# A helical minibinder against ribosomal protein eS6

The starting design was a 74-residue minibinder that laid its second and third helices across strands and loops of small ribosomal subunit protein eS6 from Haloprofundus.

Target sequence: MADFKVVVADPEDGSTHQFDADGQDANRFLGRDLGDEVDGGAVGLDGFTLELTGGSDKAGRPMRKDVPGPNLKSLLLEGGVGYKPSRDGERKRISVRGREISEEVVQINAKVVDGGSVADALGGDDEDGDEDDE

Starting design: GELSAEELIRRAERVFEKMPEQREMFEKNKAILLEAEAVADSPEGREIFELQYENLELMYMEAKAELEERERRQ

Modelled complex:
Amino acid sequence: MADFKVVVADPEDGSTHQFDADGQDANRFLGRDLGDEVDGGAVGLDGFTLELTGGSDKAGRPMRKDVPGPNLKSLLLEGGVGYKPSRDGERKRISVRGREISEEVVQINAKVVDGGSVADALGGDDEDGDEDDE
Amino acid sequence: GELSAEELIRRAERVFEKMPEQREMFEKNKAILLEAEAVADSPEGREIFELQYENLELMYMEAKAELEERERRQ
């Protein structure tokens, strides 16, 4: 069963907003790739369009857009050289999660690409700011 | 971001000490960030480091905001 923390960045004001997506809402992310645009209704932002930009899986591995599919890709990477290398000779085996959202993902990063201000949408019933000093 | 990975981790550690429900995920993210930092001299290693840094930073910001809200409500 999928359960996602969706972090939505609003580039208009630089804010970020978190939503939980589970049940039917989570199903709207399954199978999508990083780079896809998704209807904001999946997180209660009707009228918004979101672009999926990144994420993290259950073991904390980052998602990488250049890796197709939902599976891990294991990389053997070398860092800079010290003149006294470590036990591994400055090499690390690092796994990244593919770009396709699956039940292995726990955090989805997105940004608003259309729909206006997220802060305004979240405060629709609230009277927190009237500017009427004319 | 603007903080070094070391400073981000220090700040995150203080927050996640008070939020045990998220501590395990933080430790997993941190471990990968440090491994990626060790290979960040290469272009691919740097990209992975930057992806992981962003993930941890977002995790930290959310957790910090939640902790501040809890402490305000007492």

Binder helix 2 followed the target's K58–R61 loop and reached the surface around target L77. Helix 3 ran from target R64 to the strands bearing V7, Q18 and N109.

The structures and binding outcomes described here are predictions, with no measurements behind them. Each step made substitutions in the working design, the best variant so far, and was compared with it.

## 1. L58T

Predicted affinity fell with L58T in helix 3. The leucine had packed against target V7 and N109, whereas the shorter, more polar threonine reached only V7. Binder K28 also lost its hydrogen bond to the target backbone. The starting design was retained.

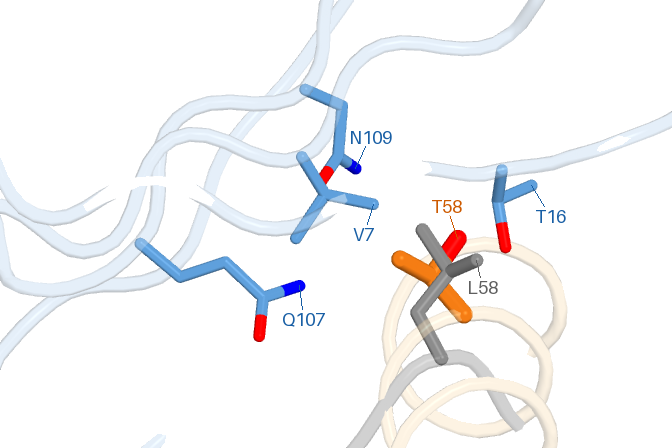
L58T beside target V7, T16, Q107 and N109, with the old side chain gray, the new one orange and target residues blue. Only one of the repeated predictions is pictured each time, with dashes for its possible hydrogen bonds; the description keeps to bonds found in a majority of the models.

## 2. V39G+N55Y

V39G+N55Y underperformed severely in silico and was dropped. In helix 2, V39 had rested against target L77, E78, G79 and K92. In helix 3, N55 had hydrogen-bonded to target N109 and the G55 backbone. No reliable pose emerged; glycine's missing side chain, tyrosine's bulk or both could have been responsible.

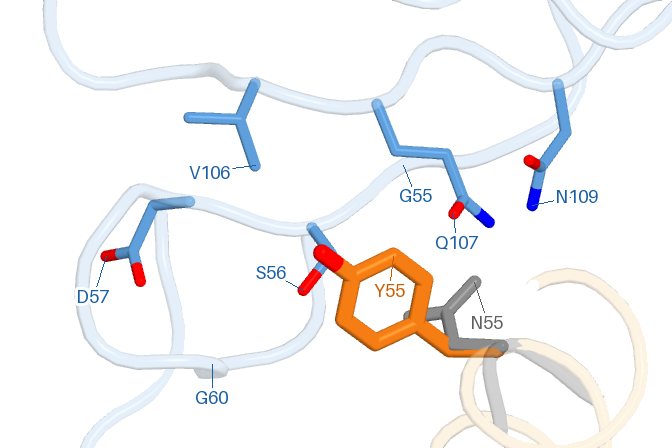
N55Y laid onto the working design's pose, near target G55, S56, Q107 and N109.

## 3. V39T+E44N

The predicted effect of V39T+E44N was strongly negative, and the pair was discarded. E44 in helix 3 had formed a salt bridge with target R64 and touched L75 and L77. Asparagine removed the charge, while threonine replaced a valine methyl with a hydroxyl. The model was too uncertain to show which mattered.

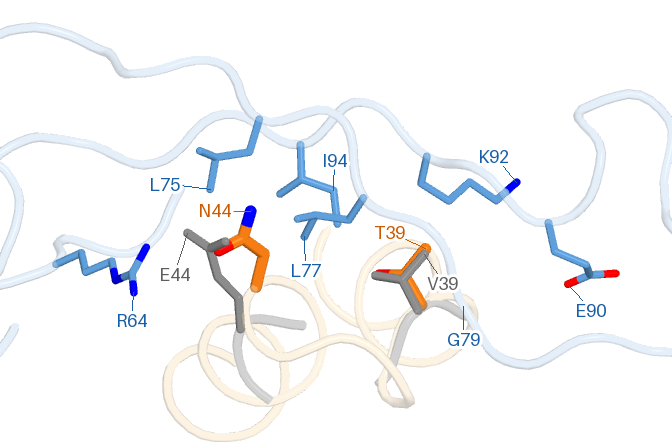
V39T+E44N laid onto the working design's pose, near target R64, L75, L77 and K92.

## 4. K28V

K28V in helix 2 was predicted to weaken binding greatly and was rejected. The lysine had touched target A59 and hydrogen-bonded to the K58 backbone. The variant could not be placed reliably, perhaps because valine has less reach and is less suited to a helix.

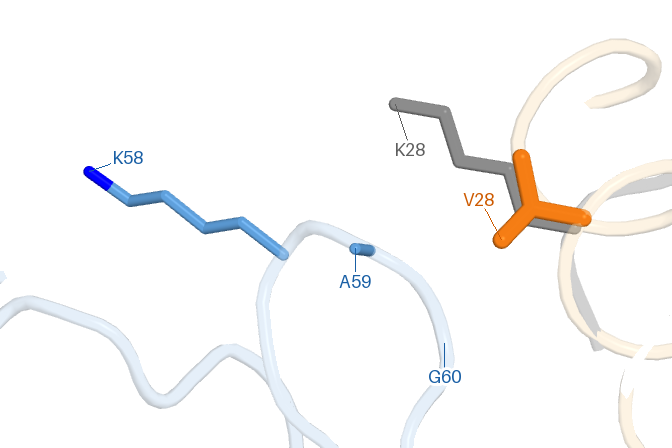
K28V laid onto the working design's pose, beside target K58, A59 and G60.

## 5. I32S+L51F

With I32S+L51F, predicted affinity fell steeply, so neither was kept. I32 in helix 2 had covered target G60 and R61, and L51 in helix 3 had leaned on target R64. Serine may have left a gap, or phenylalanine caused crowding, but there was no dependable pose to inspect.

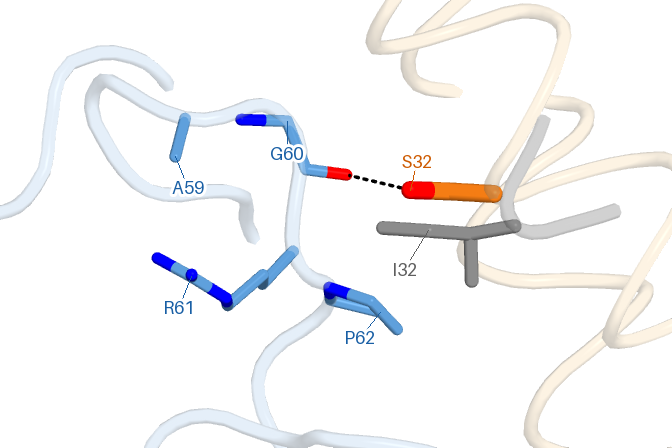
I32S beside target A59, G60, R61 and P62.

## 6. G45M

G45M in helix 3 underperformed by a wide margin in silico and was set aside. The glycine had only grazed target L77. Although the variant's placement was unresolved, the result suggested little room for a long side chain there.

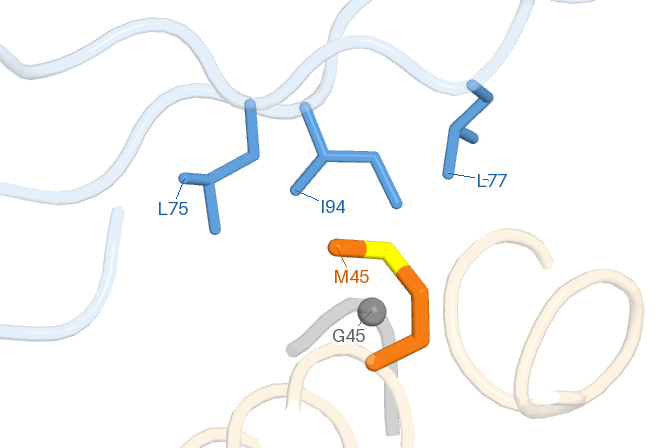
G45M near target L75, L77 and I94.

## 7. M25W+N55L

M25W+N55L had a large negative predicted effect and was abandoned. Tryptophan added bulk in helix 2, where M25 had met target K58. Leucine lacked the amide that suited N55 to target G55 and N109. No trustworthy pose remained, and the two effects could not be separated.

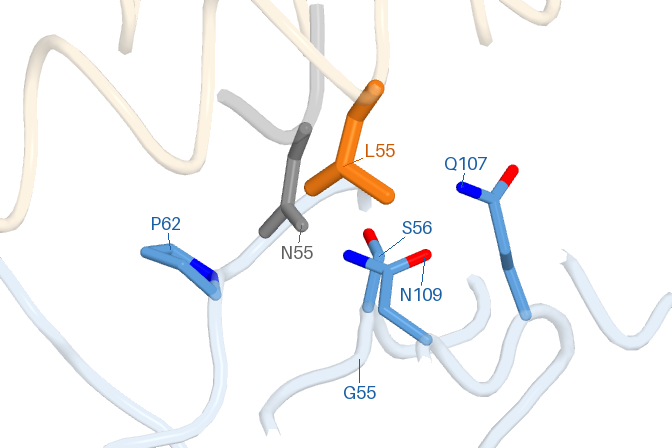
N55L among target G55, S56, Q107 and N109.

## 8. I32E

I32E was predicted to weaken binding and was not adopted. Glutamate still lay against target G60 and R61. Binder E35 gained contact with target K92, and binder V39 exchanged target G79 for I94. These contacts did not explain the decline, though partly burying a charge may have been costly.

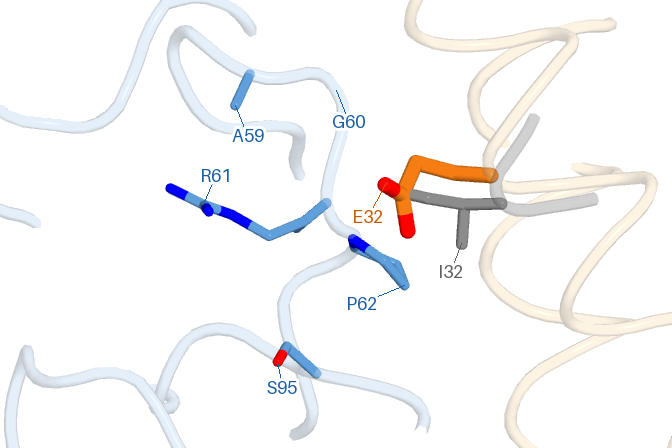
I32E beside target G60, R61, P62 and S95.

## 9. N29F

N29F in helix 2 left predicted affinity essentially unchanged. The ring settled against target S56 and G60, which asparagine had only brushed. Binder A38 and N55 gained backbone hydrogen bonds to target G80 and Q107, respectively. However, binder K28 lost its bond and Q52 left target P62, so gains and losses may have cancelled. N29 stayed.

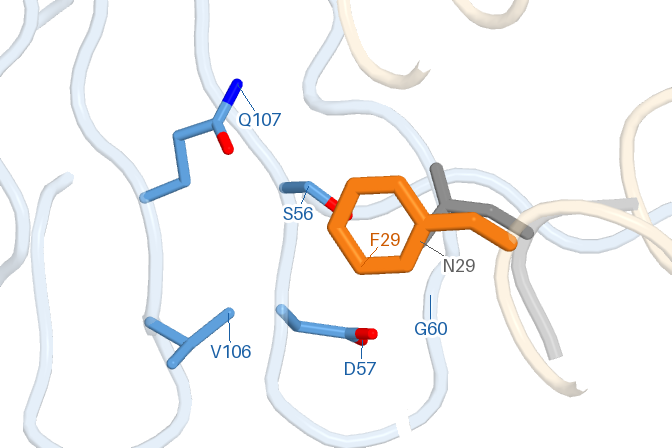
N29F near target S56, G60, V106 and Q107.

## 10. N55T

N55T made predicted affinity fall sharply and was rejected. No credible pose was found. Threonine is polar but branched and shorter, and probably could not bridge target G55 and N109 as asparagine had. Polarity alone appeared insufficient here.

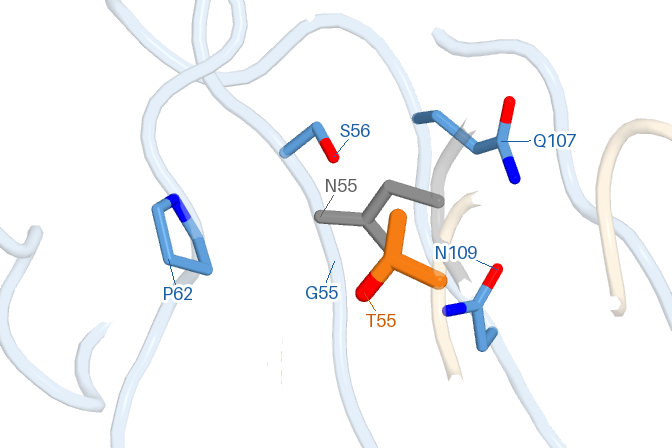
N55T among target G55, S56, Q107 and N109.

## 11. K28R+V39I

K28R+V39I was predicted to weaken binding greatly and was dropped. Both substitutions preserved chemical character but added bulk, arginine by target K58 and A59, isoleucine by target L77 and K92. A tight fit at either site could explain the result, although the variant's pose was uncertain.

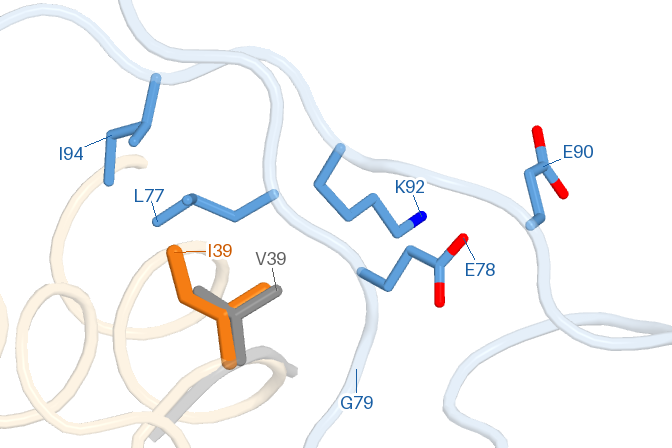
V39I among target L77, E78, G79 and K92.

## 12. V39G+L51E

For V39G+L51E, the predicted effect was again strongly negative, and the starting design remained. Glycine removed the side chain that had met target L77 and K92. Glutamate might have paired with target R64, but it sacrificed leucine's nonpolar surface, and no reliable model supported such a pairing.

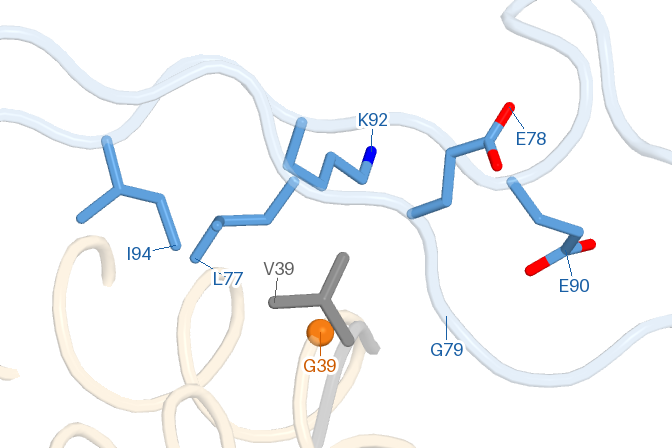
V39G laid onto the working design's pose, near target L77, E78, G79 and K92.

## 13. E44Y

E44Y underperformed heavily in silico and was discarded. Tyrosine could not preserve the salt bridge to target R64, and its placement was unresolved. Together with step 3, this suggested that the position needed a negative charge, though the ring's size may also have mattered.

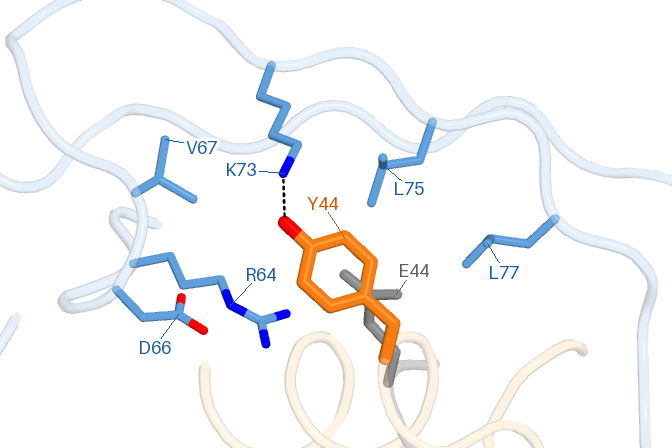
E44Y near target R64, D66, L75 and L77.

## 14. I32F+A65R

Predicted affinity rose with I32F+A65R, which became the working design. Where isoleucine had met target G60 and R61, phenylalanine spread over R61, P62 and I94, a plausible match of a flat ring to nonpolar surface. In helix 3, A65 had lacked a stable contact, whereas arginine hydrogen-bonded to the target T16 backbone. Binder K28 lost its hydrogen bond, so that bond seemed dispensable. Neither substitution was tested alone, leaving their shares of the gain unknown.

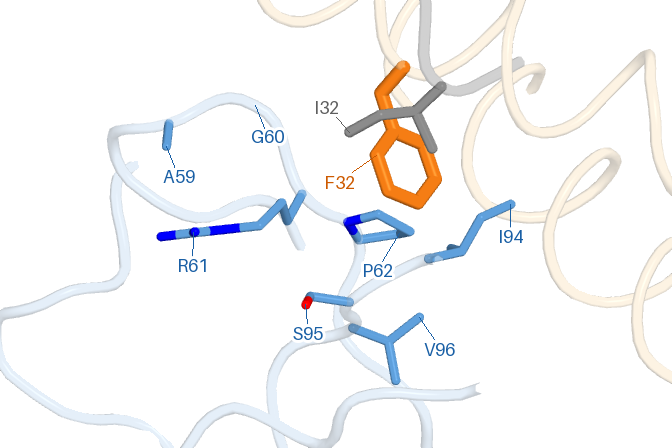
I32F beside target G60, R61, P62 and I94.

## 15. E62A

E62A in helix 3 outperformed the new working design in silico and was carried forward. Glutamate had touched only target Q18, but alanine nestled against T16, H17 and Q18. In helix 2, Q22 gained a hydrogen bond to target Q18, and both Q22 and M25 reached target K5. Some contacts lapsed, including binder L58 with target V7. The small, uncharged side chain may have let the helix sit closer to the strand.

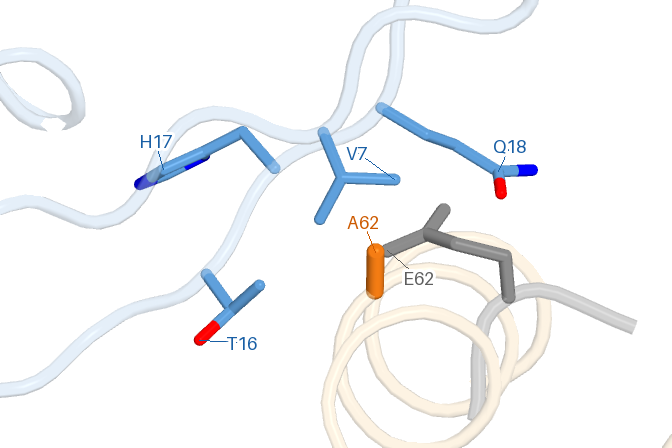
E62A facing target V7, T16, H17 and Q18.

## 16. M61Q+A62E

M61Q+A62E in helix 3 had a negative predicted effect and was not kept. Glutamine lost methionine's contact with target T16. The restored glutamate hydrogen-bonded to target T16 and touched V7 and Q18, but binder Q22 and M25 lost their recent gains. This agreed with step 15, although M61Q may have contributed.

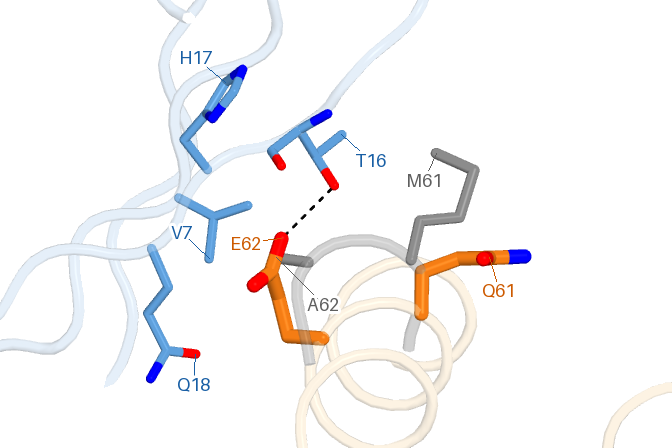
M61Q+A62E facing target V7, T16, H17 and Q18.

## 17. N29T+N55H

With N29T+N55H, predicted affinity fell, and the working design stood. Binder N29 had by now formed hydrogen bonds to target S56 and Q107, whereas threonine merely skimmed G60. Histidine at 55 bonded to target S56 and N109 but lacked asparagine's backbone bonds with G55 and Q107. Either disturbance of this polar network could explain the decline.

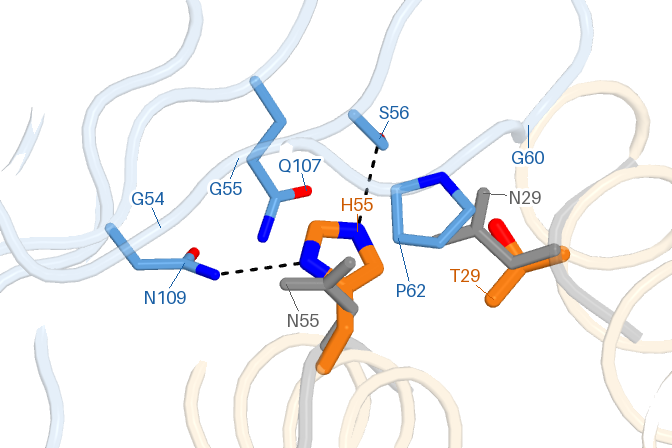
N29T+N55H among target G55, S56, G60, Q107 and N109.

## The final design and what the target favored

The best design carried I32F+E62A+A65R and far outperformed the start in silico, with a confidently modelled interface.

Final design: GELSAEELIRRAERVFEKMPEQREMFEKNKAFLLEAEAVADSPEGREIFELQYENLELMYMAAKRELEERERRQ

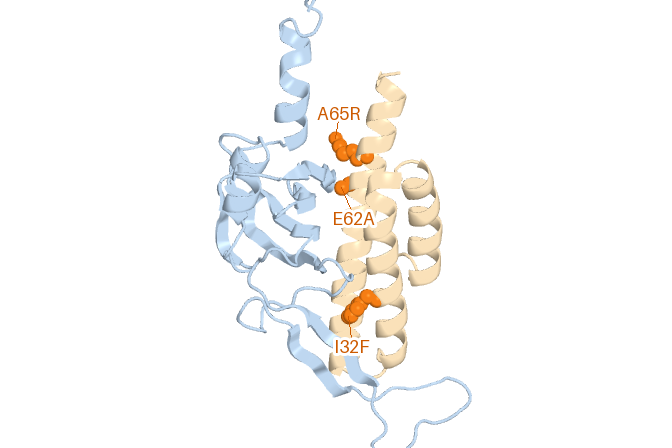
The final complex, with the target pale blue, the binder pale orange and side chains that differ from the start as orange spheres.

The predictions favored glutamate at binder position 44 to pair with target R64, and asparagine at 55 to bridge target G55 and N109. For packing, they favored leucine at 58 and alanine at 62, with lysine retained at 28 and glycine at 45. Phenylalanine at 32, valine at 39, leucine at 51 and arginine at 65 were supported less directly, through paired substitutions.

They disfavored a long side chain at 45, glutamate at 32 or 62, and short branched replacements at 28, 55 or 58. Every variant that altered V39, E44 or N55 was predicted to bind less well.